# Nanobody variants against an Aureobasidium DUF967 domain protein

Target, a DUF967 domain protein from Aureobasidium: MTDSTYPLTNPPTDLSAISQIDTSILFPTFTVPDAWELGCLLRSRLSTFPSPTVISITLANGTPLFYTAVHPGITPDNSHWVARKSATVLRFGTSTWYMHNKFQGDEKAFAEKYCLQEKAKEYAIHGGGFPVRVKGVEGVVAVIVVSGLKQQQDHQIIVQTCRDFLDGVGEGDEKRKED

Starting nanobody, numbered sequentially along the chain: EVQLLESGGGEVQPGGSLRLSCAASGFTFSILAMSWYRQAPGKQREWVSTILVSGLTYYAESVKGRFTISRDNAKNTLYLQMSSLRAEDTAVYYCAALGGVSPSRARSGSPAPKYWGQGTLVTVKP

Co-folded model of the target and the binder:
Amino acid sequence: MTDSTYPLTNPPTDLSAISQIDTSILFPTFTVPDAWELGCLLRSRLSTFPSPTVISITLANGTPLFYTAVHPGITPDNSHWVARKSATVLRFGTSTWYMHNKFQGDEKAFAEKYCLQEKAKEYAIHGGGFPVRVKGVEGVVAVIVVSGLKQQQDHQIIVQTCRDFLDGVGEGDEKRKED
Amino acid sequence: EVQLLESGGGEVQPGGSLRLSCAASGFTFSILAMSWYRQAPGKQREWVSTILVSGLTYYAESVKGRFTISRDNAKNTLYLQMSSLRAEDTAVYYCAALGGVSPSRARSGSPAPKYWGQGTLVTVKP
């Protein structure tokens, strides 16, 4: 067995800390090749987990750039989670992990605050939805969704993968050691 | 422990071909972008080529059209097929692994790799 599970750290639950991390993830560009490589990075990392998952990367206008299942066992329910997480990111401009912690997981409070009523079912405040922002562009350019792990893991794999993608410095990495 | 072990170096005539291999262990090979670098005597180590997780490939201008990078994730092996070799290709060739990298950064041979092999010498006889 060649695989150990890709290491994820726990995301913060403090709103200020979440926001600081989320806003630090700023893309200089976000092209079709960018989405493809980012999606493939996510897929390769998610493949080290036993759970079936889905990955979605869509432009804010709904144009799909990347969509795939990871491992057998996904169902149409996964696509409903993708749509609900995407809607939250697009409407509120934040990660769904931020929204989760803003309401401490209380979906009723979330729905009441924004007067969603029957539309509450169109949204989710479960981690794993993340806004793509591009330098110099107001607003959300694209949405990354991961669905199928625990919600904090769905969120954190996006954060860690985006950091690696942007820096290529492998930022969870310390300074290169002497060899 | 992460290890990268290059092989396939040797002496060739100008215009000849060689295929370098790099056996990787100690990490999940498929989640990393991989590169080749080279260092000629008295010169700085220079980027040669990168293959991304997606399979996208990029080459330094000096080797474009002559070298082909590839990977076999089932065998945890990175390759560099070198053809039309020239005296200026003489160098120690290093296998290297990156964390993740965007296409635009990969085109420039950045960022600095996480892990390095020990190198294999390629000599193109004058």

All structures and binding effects described here were computed, and none was measured in an experiment.

## Trial 1: p.Gly100Asn

In comparison to the starting design, the binder carrying p.Gly100Asn in CDR3 showed a predicted loss of affinity. Gly100 had lain at the edge of contact with target Leu41, Asp164, Phe165 and Gly168, and with asparagine the complex could not be placed reliably. Glycine has no side chain, so the site may have lacked room for one.

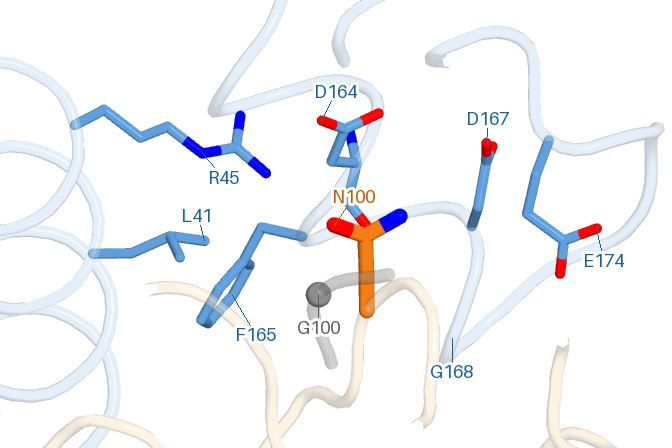
The p.Gly100Asn swap, with the old residue in gray, the new in orange, and target residues including Leu41, Arg45, Asp164 and Phe165 in blue. In every panel, a dashed line is a polar contact in that particular model; the text counts only contacts that most of the models share.

## Trial 2: p.Gly100Phe

What p.Gly100Phe produced was weaker predicted binding. An aromatic ring might have suited the nearby target Leu41 and Phe165, but no dependable binding mode emerged. Losses with both a polar and a hydrophobic residue suggested a constraint of space or backbone shape.

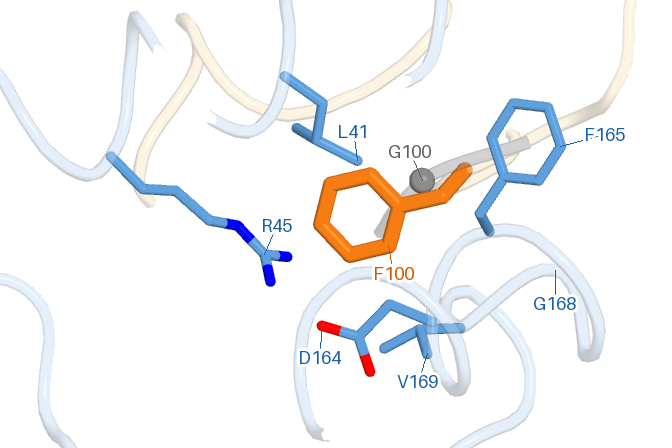
The p.Gly100Phe swap with target Leu41, Arg45, Asp164 and Phe165.

## Trial 3: p.Leu52Phe

Relative to the running best, p.Leu52Phe in CDR2 made the modelled interaction weaker. Leu52 had rested against target Glu37, a helix residue, while the variant's placement was uncertain. The larger, rigid ring may have fitted poorly against that helix.

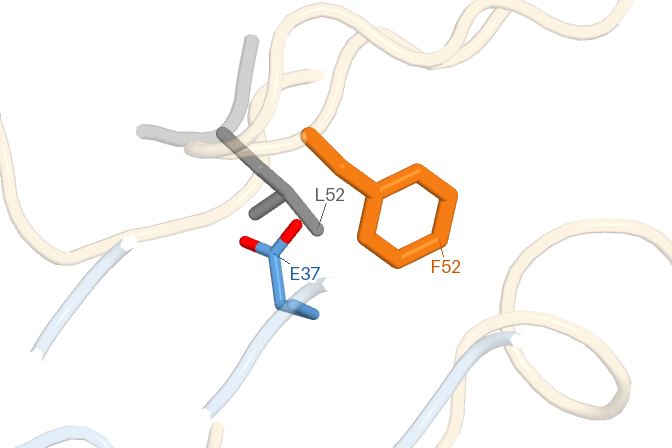
The p.Leu52Phe swap with target Glu37.

## Trial 4: p.Ser102Val

The CDR3 swap p.Ser102Val was expected to leave the binder holding the target less tightly. Ser102 had packed against target Phe165, and their backbones had shared a hydrogen bond. The variant had no trustworthy pose, but valine branches close to the backbone and could have hindered that pairing.

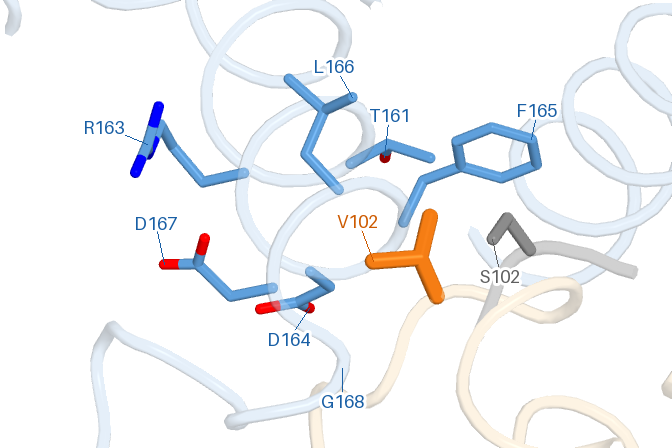
The p.Ser102Val variant laid onto the earlier pose, with target Asp164, Phe165 and Leu166.

## Trial 5: p.Pro113Arg

Compared with the running best, the binder carrying p.Pro113Arg in CDR3 showed lower computed affinity. Pro113 had made no lasting target contact and the variant could not be positioned with confidence, so contacts did not explain the loss. Proline's rigidity may have helped shape the loop.

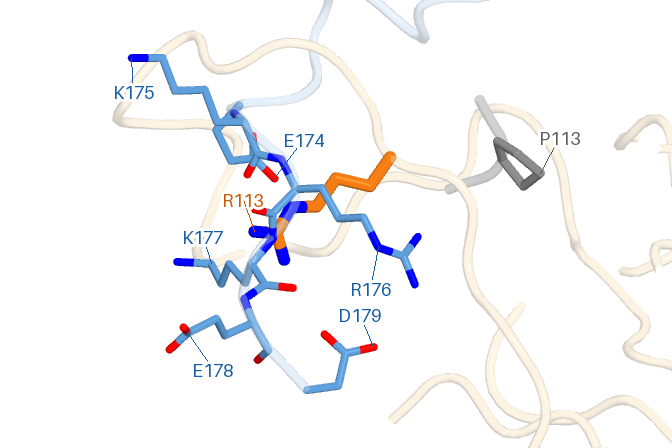
The p.Pro113Arg variant laid onto the earlier pose, with target Glu174 through Asp179.

## Trial 6: p.Leu52Tyr and p.Pro111Val

What p.Leu52Tyr in CDR2 and p.Pro111Val in CDR3 produced together was weaker predicted binding. Leu52 had contacted target Glu37, and Pro111 had lain against target Gly168 and Val169; the new contacts could not be established. Another aromatic ring at position 52 was a plausible cause, though neither swap was tested alone.

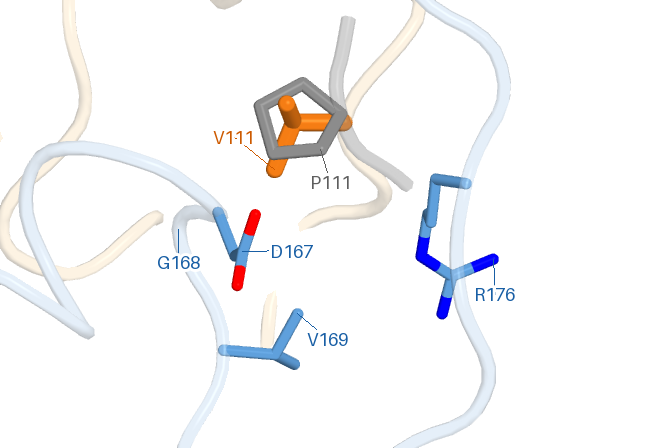
The p.Pro111Val swap with target Asp167, Gly168, Val169 and Arg176.

## Trial 7: p.Ser30Glu

Relative to the running best, p.Ser30Glu in CDR1 made the predicted interaction neither clearly stronger nor weaker. Ser30 had grazed target Ser44, and in a shifted pose Glu30 only brushed Ser44 and Ser47. The added charge apparently found no useful partner, and the swap was not kept.

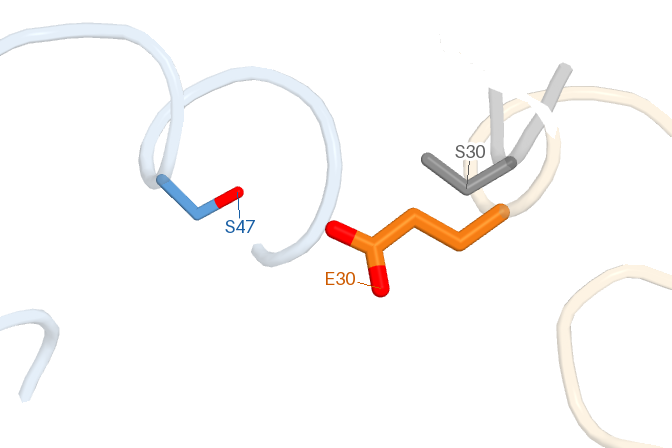
The p.Ser30Glu swap with target Ser47.

## Trial 8: p.Leu52Phe and p.Val53Glu

Together, the CDR2 swaps p.Leu52Phe and p.Val53Glu were predicted to leave the nanobody less tightly bound. Leu52 had packed against target Glu37, while Val53 had made a backbone hydrogen bond to it and covered target Cys40 and Leu41. No reliable complex emerged. A carboxylate would probably suit that hydrophobic patch poorly, but p.Leu52Phe had already lost on its own, leaving the role of Glu53 unresolved.

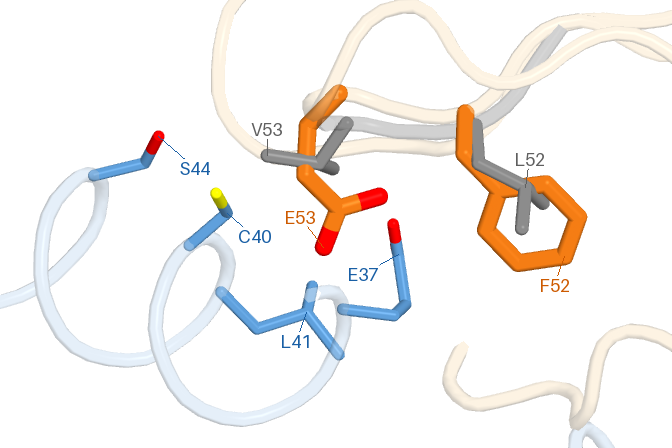
The p.Leu52Phe and p.Val53Glu variant laid onto the earlier pose, with target Glu37, Cys40, Leu41 and Ser44.

## Trial 9: p.Ser102Ile and p.Arg105Trp

Against the running best, still the starting design, the binder carrying p.Ser102Ile and p.Arg105Trp in CDR3 showed a predicted drop in affinity. Ser102 had paired with target Phe165 and Arg105 had leaned on target Asp167; the variant's arrangement was uncertain. Isoleucine branches as valine does, and tryptophan removed a positive charge beside an acid, so either could have contributed.

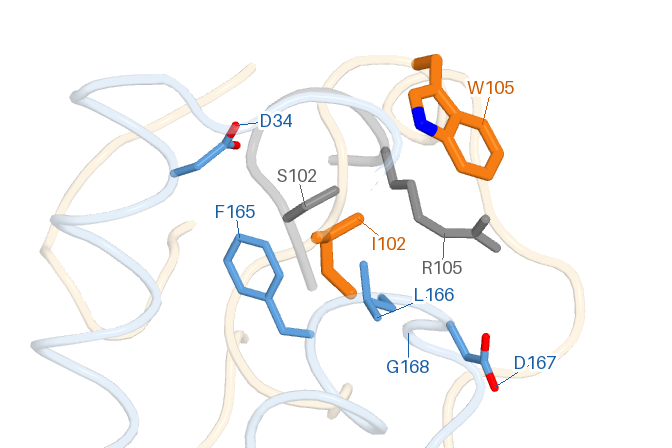
The p.Ser102Ile and p.Arg105Trp variant laid onto the earlier pose, with target Asp34, Phe165 and Asp167.

## Trial 10: p.Thr28Ile and p.Ala112Thr

What p.Thr28Ile in CDR1 and p.Ala112Thr in CDR3 produced was tighter predicted binding, and the pair entered the running best. Thr28 had only skimmed target Thr2, Asp3, Ser4 and Thr48, whereas Ile28 settled against Ser4 and Thr48. Position 112 traded a faint contact with target Gly168 for one with Asp173. The pose shifted, and binder Pro111 lost its packing against Gly168. Isoleucine's larger nonpolar surface may have helped, but the effects of the swaps were not separated.

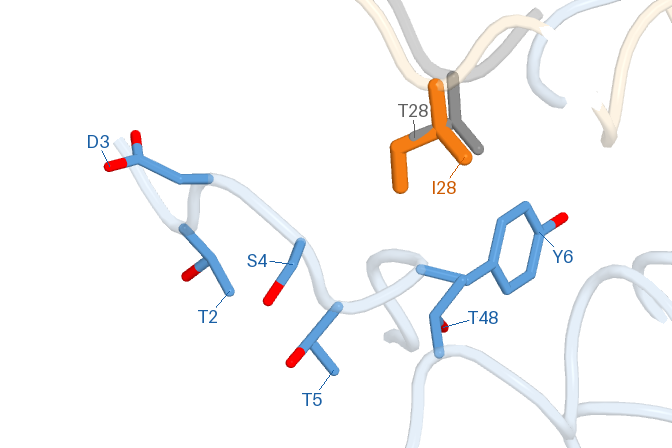
The p.Thr28Ile swap with target Thr2 through Tyr6 and Thr48.

## Trial 11: p.Gly100Lys

Relative to the new running best, p.Gly100Lys made the modelled interaction far weaker. Gly100 had lightly touched target Leu41, Arg45, Asp164 and Phe165. Although lysine might have paired with Asp164, the variant found no convincing pose, again suggesting that this position needed glycine's small size or backbone freedom.

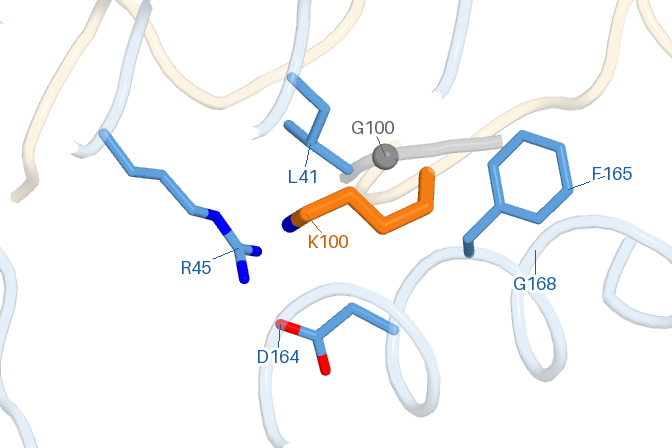
The p.Gly100Lys swap with target Leu41, Arg45, Asp164 and Phe165.

## Trial 12: p.Leu52Phe and p.Pro111Gly

Combining p.Leu52Phe with p.Pro111Gly was expected to leave the binder attached far less tightly. Leu52 had rested on target Glu37, while Pro111 by then had no persistent contact. The variant could not be placed dependably. The earlier loss with Phe52 made it the likelier cause, though this trial could not divide the effect.

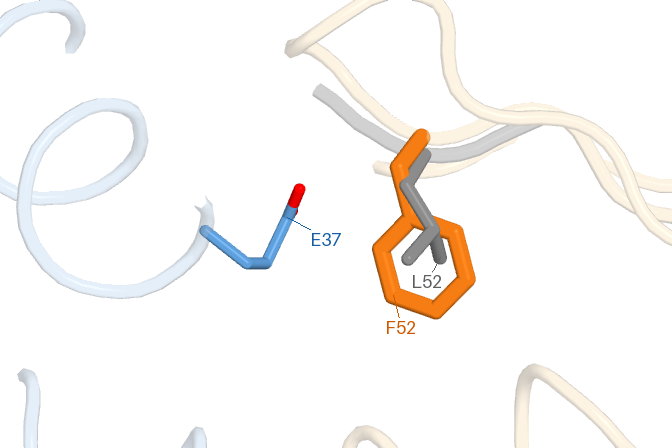
The p.Leu52Phe swap, with the variant laid onto the earlier pose, beside target Glu37.

## Trial 13: p.Gly99Arg

In comparison to the running best, the binder carrying p.Gly99Arg in CDR3 showed a large gain in predicted affinity, and the swap was carried forward. Gly99 had lacked a consistent target contact. Arg99 formed a backbone hydrogen bond with target Arg45 and packed against target Asp164, and in the shifted pose binder Pro103 also reached target Asp34. The long, positive side chain plausibly suited the acidic Asp164, although no salt bridge was seen there.

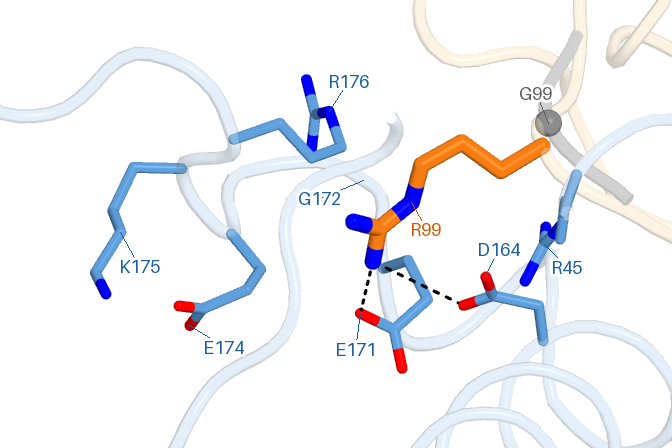
The p.Gly99Arg swap with target residues including Arg45, Asp164, Glu171 and Glu174.

## Trial 14: p.Pro111Gly

What p.Pro111Gly produced as a single swap was tighter computed binding, and it joined the running best. Pro111 had held no stable contact and Gly111 only grazed target Asp167, so direct contacts explained little. A more flexible backbone may have let neighbouring CDR3 residues settle against the target.

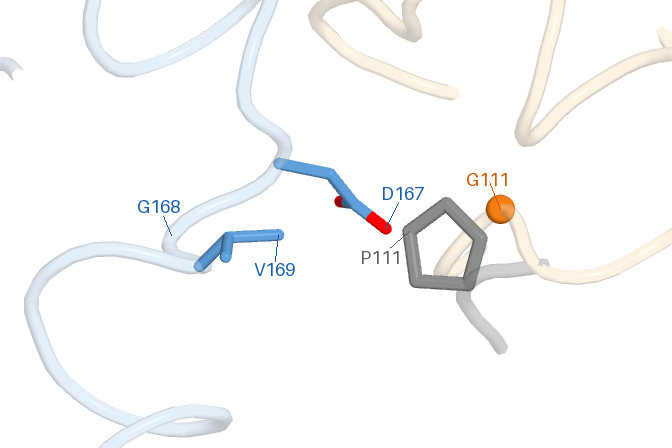
The p.Pro111Gly swap with target Asp167, Gly168 and Val169.

## Trial 15: p.Ile28Leu

Relative to the running best, p.Ile28Leu left the predicted interaction about as strong, and Ile28 stayed. Isoleucine's packing against target Ser4 and Thr48 gave way to light contacts with Ser4, Thr5, Tyr6 and Thr48. This CDR1 site seemed to tolerate either aliphatic shape.

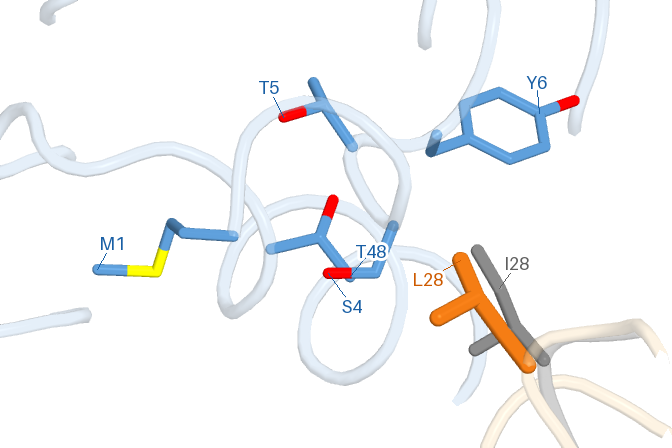
The p.Ile28Leu swap with target Met1, Ser4, Thr5, Tyr6 and Thr48.

## Trial 16: p.Leu52Phe

On this background, p.Leu52Phe was predicted to leave the binder holding the target far less tightly, and it was not kept. Phe52 still packed against target Glu37, as leucine had. However, binder Val53 and Ser54 lost their backbone hydrogen bonds to Glu37, and Ser54 no longer rested on target Trp36. The ring apparently kept its own contact at the expense of its neighbours, which could also explain the earlier losses with aromatic residues here.

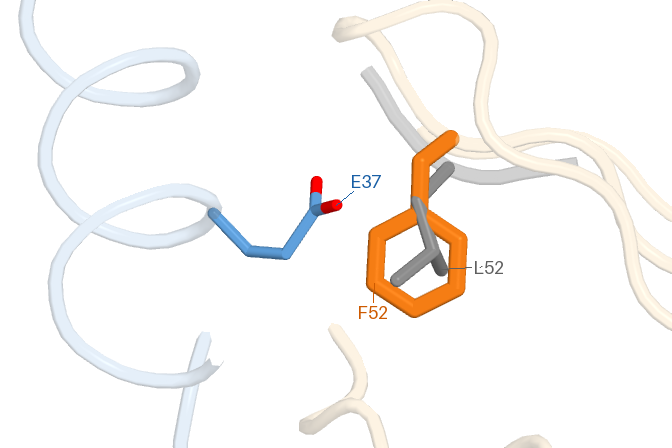
The p.Leu52Phe swap beside target Glu37.

## The overall best and what the predictions favored

The best design carried p.Thr28Ile, p.Gly99Arg, p.Pro111Gly and p.Ala112Thr. Its predicted binding was far better than that of the start, and its interface was modelled with confidence.

Final nanobody: EVQLLESGGGEVQPGGSLRLSCAASGFIFSILAMSWYRQAPGKQREWVSTILVSGLTYYAESVKGRFTISRDNAKNTLYLQMSSLRAEDTAVYYCAALRGVSPSRARSGSGTPKYWGQGTLVTVKP

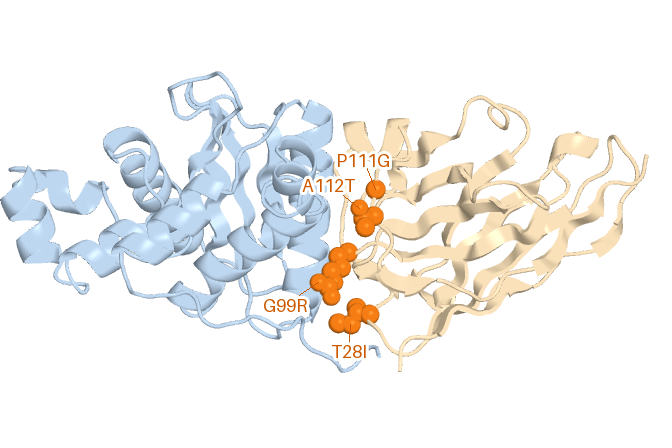
The whole final complex, with the target in pale blue, the binder in pale orange and the side chains that differ from the start as orange spheres.

The predictions favored a compact CDR2 against the target helix around Glu37. That meant aliphatic Leu52, hydrophobic Val53 over target Cys40 and Leu41, and small, polar Ser54, with Val53 and Ser54 hydrogen bonding to Glu37. In CDR1, Ile31 lay against target Tyr6, Ser44 and Arg45, and either isoleucine or leucine served at position 28. The case for Ile31 and Ser54 rested on contacts alone, as neither was varied.

In CDR3, the predictions favored Arg99 beside target Arg45 and Asp164, glycine at positions 100 and 111, and a small Ser102 paired with the backbone of target Phe165. Binder Pro103, also unvaried, packed against target Pro33, Asp34, Glu37 and Phe165. Target Asp167 had charged and polar partners in the final model, forming a salt bridge with binder Arg105 and hydrogen bonds with Thr112.

The predictions argued against aromatic residues at binder position 52, side chains at 100, branching near the backbone at 102 and arginine in place of Pro113. An acid at 53 and tryptophan at 105 were also suspect, but each was tried only alongside another swap.